Designing a minibinder for a RelE/ParE family toxin

The surface this binder covers runs along the target's long N-terminal helix and across neighbouring strands and loops to a short helix bearing leucines and arginines. The target is a type II toxin-antitoxin system RelE/ParE family toxin from Actinomycetes, and the binder is a three-helix protein of 71 residues.

Target sequence: MSAEGGWAEQRREAALVHEQRLREKQAGETARARVLVEDFLVRARAQGVEPEPLLARDYSGGGPYRTGLRGWYVRANRSAAIGEDGEFYVLTVAGGLVARLRGSRPEPSDPPITLGKGGRDGESIDLRDALARVVPES

Starting binder: EVRRLEREAARLAREVERALARREARGEPLSEEEDAYVALQYYLFQYAFARGDPEVYRLAIEYMREELERQ

This is the structural model for those sequences.
């Protein structure tokens, strides 16, 4: 194994460990967020709120790109959505090359209980509130 | 601080993209391991972006800087 191959493998392994630690650290939050998403899906279907084609954008303004997904945007700037499959998607991508290499379909992400800013401080929103703006709670 | 880290992470992601594009133009495709490492950098950025999480931004920045140094 060359030194270059060993380096890349070691970095990949370290990054996967960090990914796993993040998932474990956030498991309770993710579970709570998934309950909110499940409730949202029931409300959207009961009220006939139809999903729309989801588009992604490069962080630097490139796009829009077709994702092949349908769902509901949960931020006004369209940076995140719930897919009709019930998964959470971040629709602002870093680096256009990564999107090109993987096609235009983003991977699902664990939903947060509070959506971050994607901008200025004080622009965060609880997931519950973001979903309620799309389909009000009863 | 989160906005600063977000901007830095996005800048580095663009630099990584450019370095990989130059490599592709030279006919030097990514190995499966290299592709997976790039995909993981992308995952970390999106994770941090969704949450406004400075620690995950710092991790993404660290990995992208190391990638650029190898290039």
């Amino acid at each position: 194994m060359s030194a270059e191959g060993g380096w890349a493998e070691q970095r990949r392994e370290a990054a996967l460990v960090h990914e796993q630690r993040l998932r474990e650290k956030q498991a309770g939050e993710t579970a709570r967020a998934r309950v909110l998403v499940e409730d949202f899906l029931v409300r959207a279907r009961a009220q006939g709120v139809e999903p729309e084609p989801l588009l992604a954008r490069d962080y630097s303004g490139g796009g829009p790109y077709r994702t092949g997904l349908r769902g509901w945007y949960v931020r006004a700037n369209r940076s995140a959505a719930i897919g009709e499959d019930g998964e959470f998607y971040v629709l602002t991508v870093a680096g256009g090359l990564v999107a090109r290499l993987r096609g235009s379909r983003p991977e699902p992400s664990d939903p947060p209980i509070t959506l971050g800013k994607g901008g200025r401080d004080g622009e965060s929103i609880d997931l519950r509130d973001a979903l309620a703006r799309v389909v009000p709670e009863s | 601080e989160v906005r600063r880290l977000e901007r830095e992470a996005a800048r580095l992601a663009r630099e990584v993209e450019r370095a990989l594009a130059r490599r592709e133009a030279r006919g030097e495709p990514l190995s499966e391991e290299e592709d997976a490492y790039v995909a993981l950098q992308y995952y970390l950025f999106q994770y941090a972006f969704a949450r406004g999480d400075p620690e995950v931004y710092r991790l993404a920045i660290e990995y992208m800087r190391e990638e650029l140094e190898r290039q």

All structures and outcomes here are computed predictions, and none has been checked by experiment. Each mutant is compared with the parent sequence, meaning the best design up to that point. Changes are always made in the binder.

1. Is a mutant with leucine in place of Tyr42 and histidine in place of Arg70 better, worse or the same at binding the target? Better, by prediction. In helix 2, position 42 trades target Val93 for Leu97. In helix 3, His70 keeps the contact with target Trp7 and adds a hydrogen bond to Glu4. Either change could be responsible, and both are carried forward.

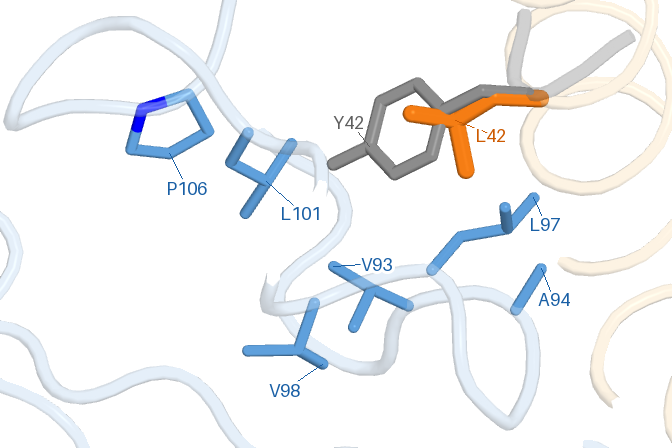
Leucine in place of Tyr42, with the old side chain gray, the new one orange, and target residues including Val93 and Leu97 blue. The close-ups each come from a single predicted structure, whose polar contacts are dashed; the text counts only contacts that most of the models share.

2. Which word fits glutamate in place of Tyr37 with valine in place of Tyr47: better, worse or tie? Worse, and by a large predicted margin. In the parent sequence, Tyr37 lies against target Trp7, Arg11 and Ala15, and Tyr47 against Leu22 and Gln26. The mutant cannot be placed reliably, suggesting that at least one ring anchors helix 2 to the target's long helix.

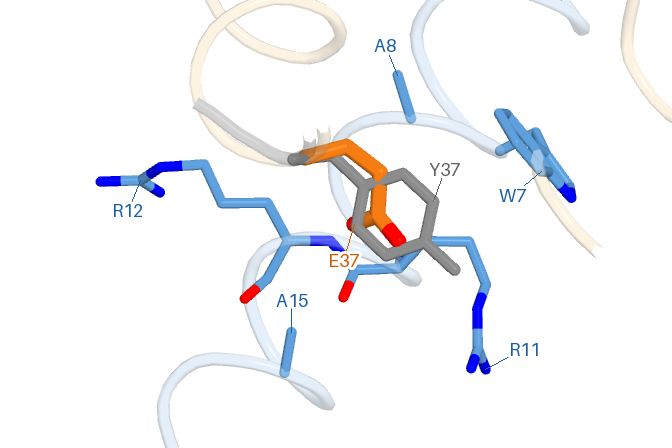
Glutamate in place of Tyr37, laid onto the parent's pose beside target Trp7, Arg11 and Ala15.

3. Would you expect aspartate in place of Glu17 and alanine in place of Asp35 to destabilise the complex? No, its predicted stability stays about the same. Asp17, in helix 1, gains a salt bridge to target Arg100, while position 35 loses one to target Arg102. The two effects may cancel, and neither change is kept.

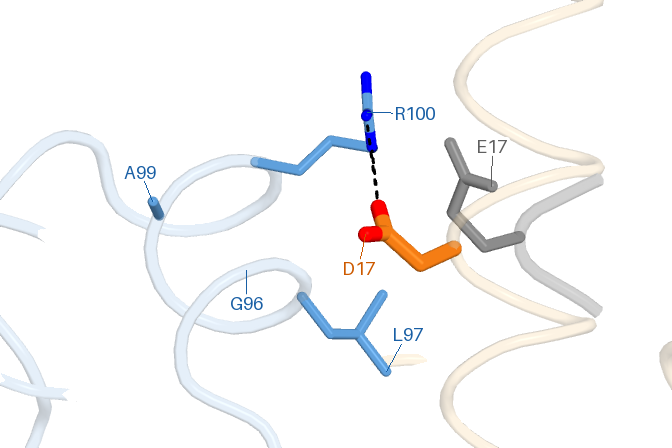
Aspartate in place of Glu17, near target Gly96, Leu97 and Arg100.

4. Does isoleucine in place of Glu17, with valine in place of Glu66, strengthen binding? No, modelled binding weakens. Ile17 still touches target Leu97 but leaves Arg100. Val66 meets target Trp7 and gives up the salt bridge to Arg11, which binder Glu67 takes over. Removing either acid from beside an arginine could be the cost.

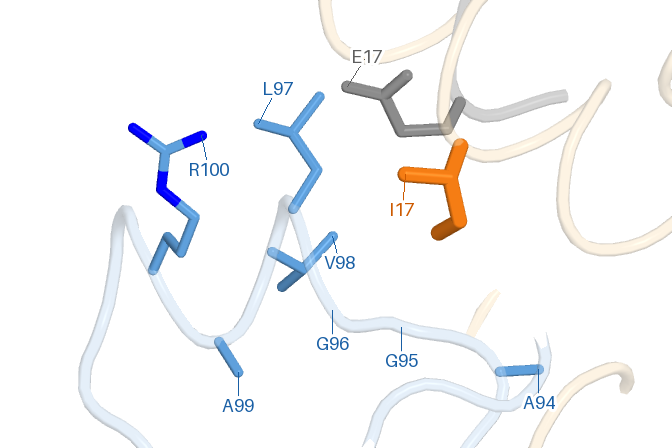
Isoleucine in place of Glu17, near target Gly95, Leu97 and Arg100.

5. How does a mutant with leucine in place of both Arg51 and His70 compare in affinity? It is predicted to fall far short of the parent sequence. Arg51 normally hydrogen-bonds to the backbone of target Asp110 and rests on Pro112, while His70 bonds to target Glu4. Leucine side chains can make neither bond, and no dependable bound arrangement emerges.

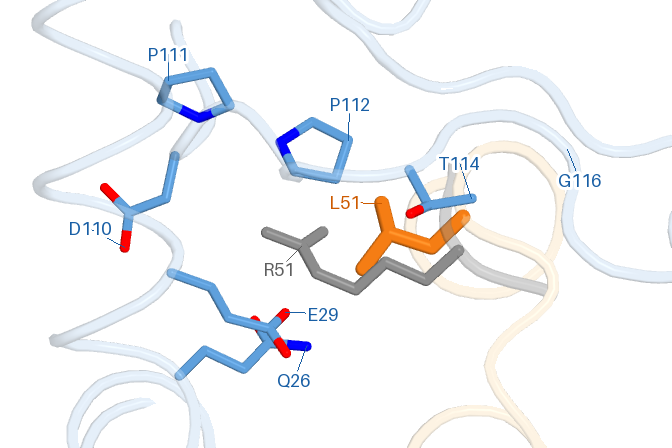
Leucine in place of Arg51, with target Glu29, Asp110 and Pro112.

6. How is binding affected by tyrosine in place of His70? Hardly at all, in the model. Tyrosine stays against target Trp7 but loses the hydrogen bond to Glu4. That bond may be worth little, or its loss may be offset as binder Glu34 parts from the like-charged target Glu4. His70 stays.

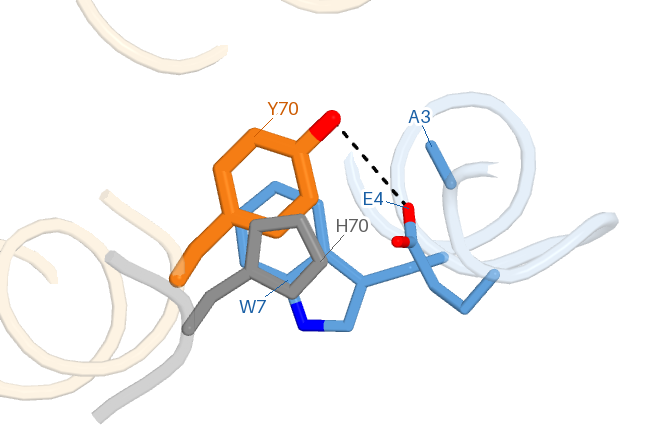
Tyrosine in place of His70, beside target Glu4 and Trp7.

7. Is proline in place of Arg51 better, worse or the same for binding? Far worse, the prediction says, with no credible docking. Proline cannot reproduce arginine's hydrogen bond to target Asp110, and it may also distort helix 2. This lone change shows that the position is sensitive, without separating those explanations.

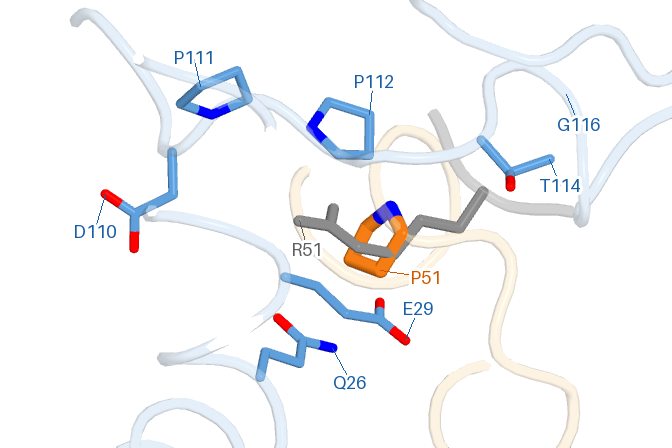
Proline in place of Arg51, with target Asp110, Pro111 and Pro112.

8. Would you tag leucine in place of Ala10 as better, worse or a tie? Worse, as computed. The alanine in helix 1 sits against target Tyr59, whereas leucine finds no lasting partner, and binder Glu6 loses Tyr59 too. A larger side chain probably does not fit this close approach.

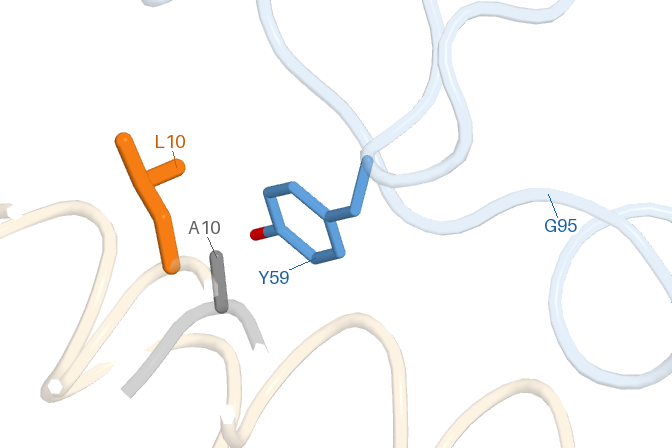
Leucine in place of Ala10, near target Tyr59 and Gly95.

9. Should tyrosine in place of Ala13 destabilise the complex? Yes, the complex is predicted to be less stable. The ring touches target Ala94, just as alanine does. Binder Glu17 gains a hydrogen bond to the backbone of target Gly96, but binder Glu24 loses its salt bridge to target Arg100, so the added bulk may shift helix 1.

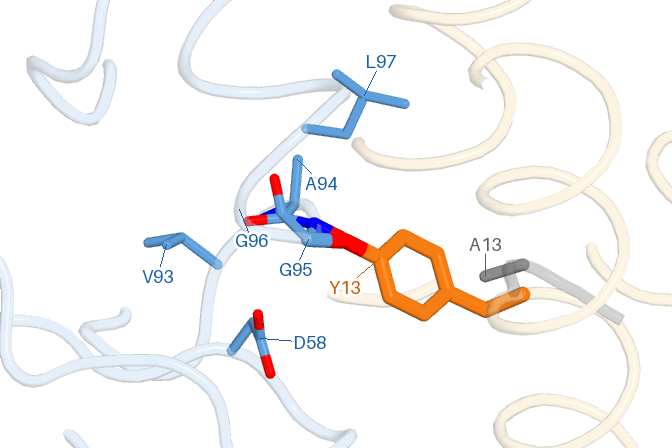
Tyrosine in place of Ala13, near target Val93, Ala94 and Gly96.

10. Do glutamine in place of Glu33 and aspartate in place of Glu34 bring stronger binding? No, predicted binding roughly matches that of the parent sequence, which is retained. Gln33 turns a like-charge encounter with target Glu9 into a hydrogen bond, and Asp34 withdraws from target Glu4. Any relief seems small, or is offset as binder Leu42 loses target Leu97.

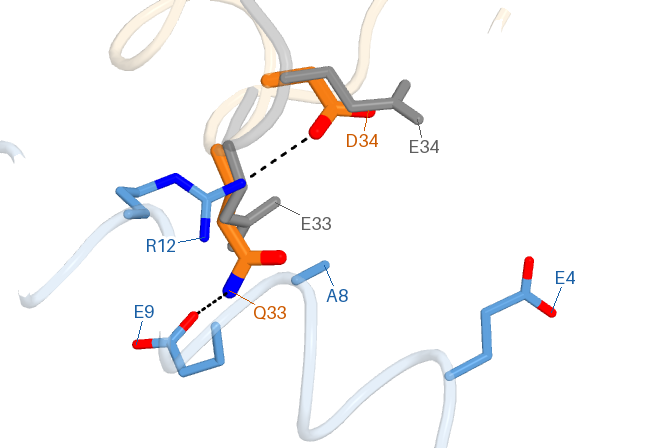
Glutamine in place of Glu33 and aspartate in place of Glu34, with target Glu4, Glu9 and Arg12.

11. How does affinity compare with methionine in place of both Glu17 and Gln46? It falls short of the parent's in the model. Met17 lies along target Gly95 and Gly96, giving up Leu97 and Arg100. Met46 keeps target Val90 and adds Leu97. The lost arginine contact or the loss of a polar group at 46 might matter, but the contacts do not settle it.

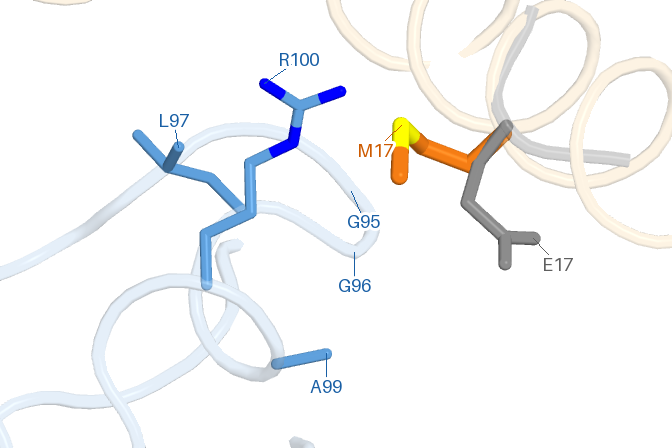
Methionine in place of Glu17, near target Gly95, Gly96 and Arg100.

12. What happens to binding with aspartate in place of Glu17 and lysine in place of Leu40? Very little, by prediction. Asp17 again pairs with target Arg100, and Lys40 pairs with target Glu19 while keeping contact with Ala15. Salt bridges often barely repay the cost of taking charges out of water, which may apply here. Neither change is adopted.

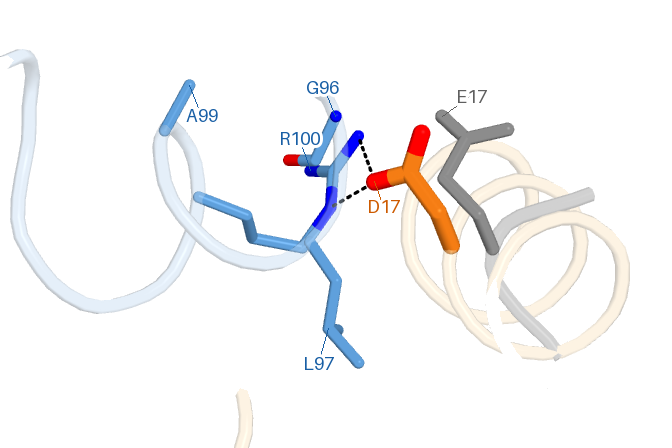
Aspartate in place of Glu17, beside target Leu97 and Arg100.

13. Is a mutant with arginine in place of Glu33 and leucine in place of Arg51 better, worse or the same? Much worse, as modelled, and its position on the target is uncertain. Glu33 lies near target Glu9 and Arg12, so arginine could meet both attraction and repulsion. Suspicion falls mainly on losing Arg51's hold on target Asp110 and Pro112, as in mutants 5 and 7.

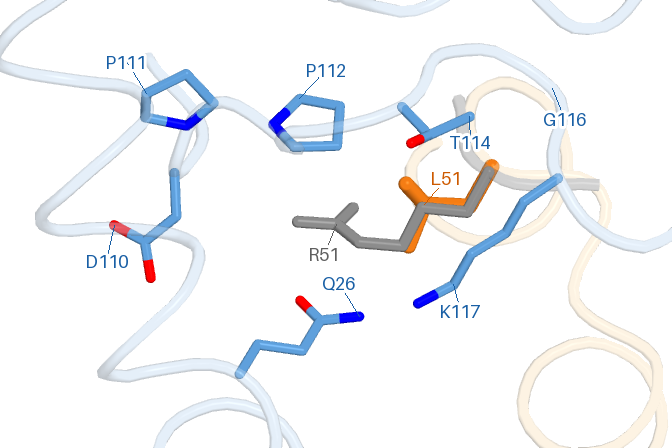
Leucine in place of Arg51, near target Asp110, Pro112 and Gly116.

14. Better, worse or tie: which describes histidine in place of Glu33 with glutamate in place of Phe49? Worse, by prediction. Phe49 nestles among target Tyr59, Ser79, Val90 and Thr92, whereas glutamate offers only a hydrogen bond to Tyr59. A charge probably suits this partly nonpolar pocket poorly, although position 33 also loses target Ala8 and Arg12.

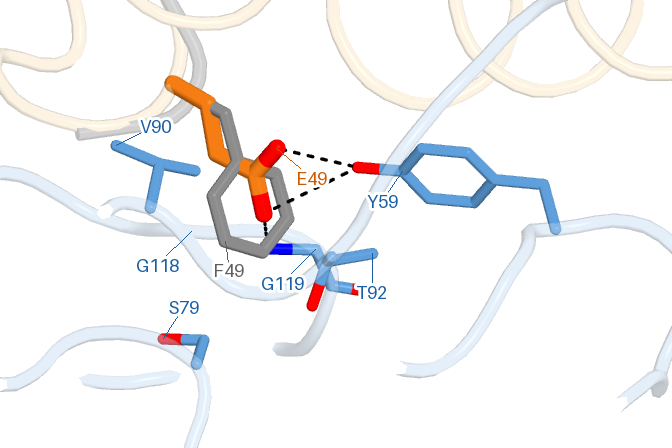
Glutamate in place of Phe49, among target Tyr59, Ser79, Val90 and Thr92.

15. Would you expect glutamate in place of Arg3 and phenylalanine in place of Leu44 to destabilise the complex? No, the model favors the new complex. Leu44 only grazes target Leu22, but phenylalanine reaches across Ala15, His18, Glu19 and Leu22 on the target's long helix. Position 3 remains marginal, brushing target Arg120 instead of Gly119. The ring is a plausible cause, though it is not tested alone, and both changes enter the parent sequence.

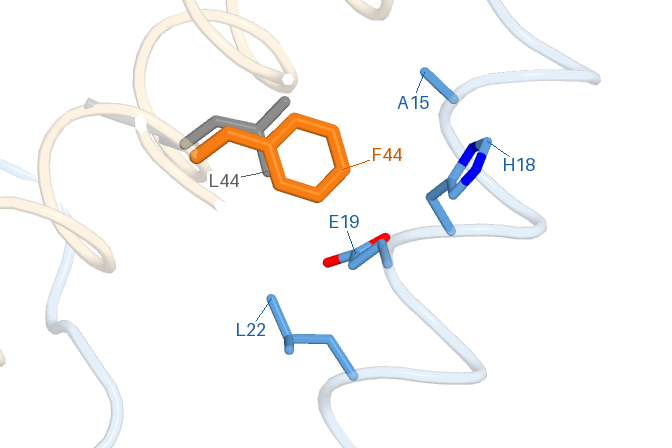
Phenylalanine in place of Leu44, with target Ala15, His18, Glu19 and Leu22.

16. Does tyrosine in place of Glu17, with glycine in place of Leu40, give stronger binding? No, computed binding is about level, and the parent sequence stands. Tyr17 leaves target Gly96, Leu97 and the acidic Asp58 for Ala99, while Gly40 sheds most of leucine's packing on the long helix. New salt bridges, from binder Glu24 to target Arg102 and binder Glu34 to target Arg12, may compensate.

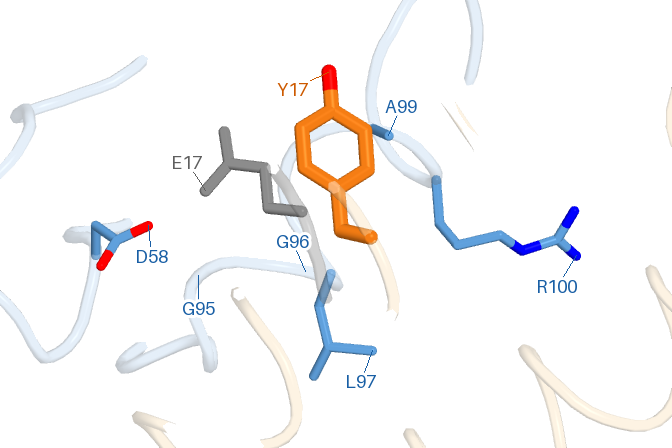
Tyrosine in place of Glu17, near target Asp58, Leu97 and Ala99.

17. How does arginine in place of Glu67 compare with the parent sequence in affinity? The predictions match closely. Either side chain merely skims target Trp7 from helix 3, which probably explains why reversing the charge matters so little. Glu67 is retained.

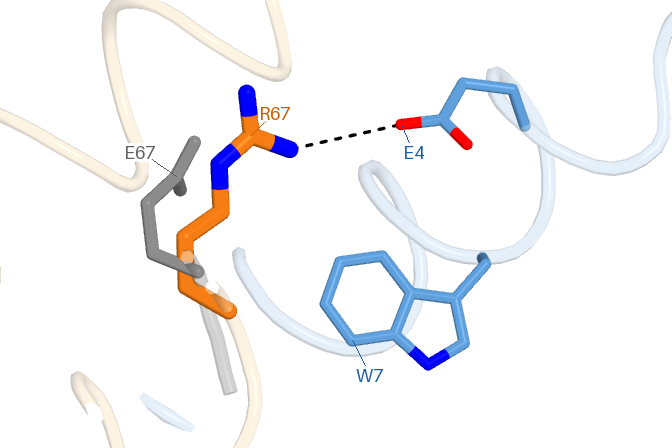
Arginine in place of Glu67, near target Glu4 and Trp7.

18. How is binding affected by glutamate in place of Ala36? Positively, according to the model. Alanine already touches target Arg12, and glutamate preserves that contact while adding a salt bridge. Binder Glu34 also gains contact with target Trp7. An acid seems well placed at this point on helix 2, and the change is kept.

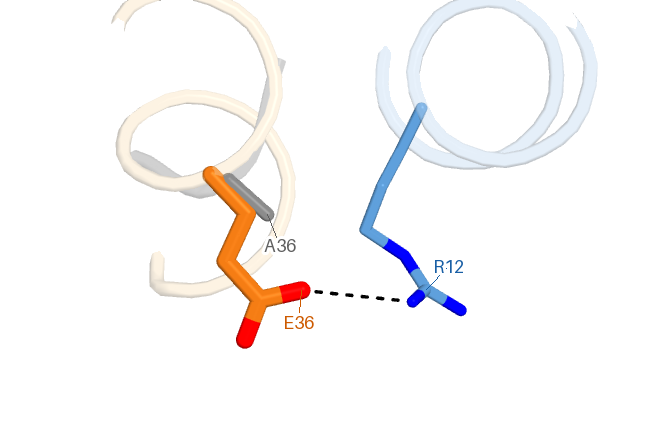
Glutamate in place of Ala36, beside target Arg12.

The best design overall is mutant 18, which carries Glu3, Glu36, Leu42, Phe44 and His70 and is predicted to bind far better than the starting binder.

Final binder: EVERLEREAARLAREVERALARREARGEPLSEEEDEYVALQLYFFQYAFARGDPEVYRLAIEYMREELEHQ

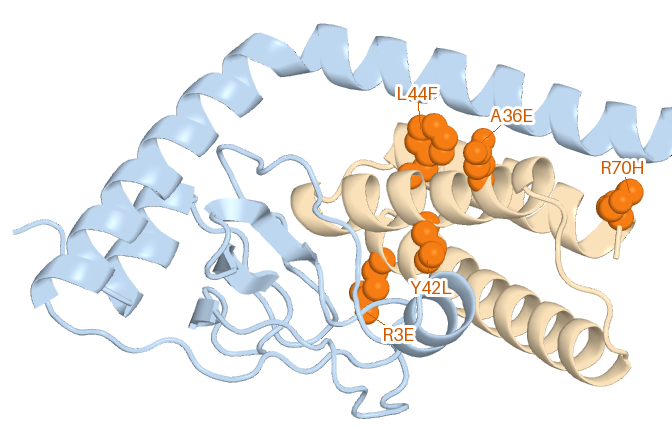
The whole final complex, with the target pale blue, the binder pale orange and side chains that differ from the start as orange spheres.

The predictions favor an interface carried by binder helix 2. Against the target's long helix, they favor aromatic side chains at 37, 44 and 47, though each is changed only alongside another residue, and glutamate at 36 facing target Arg12. They also support keeping Phe49 in the pocket by target Tyr59 and Val90, and especially Arg51, which meets target Asp110 and Pro112 and, in the final complex, Glu29. Binder Leu42 and His70 help as a pair, although tyrosine serves about equally at 70.

On helix 1, the predictions favor small residues at 10 and 13. Position 17 accepts glutamate, aspartate or tyrosine in the combinations tried, while mutants containing isoleucine or methionine there fare worse. The changes to avoid are added bulk where helix 1 lies close to the target, acids in place of the contacting rings, and replacement of Arg51. An extra salt bridge does not guarantee a predicted gain, so each needs judging in its own surroundings.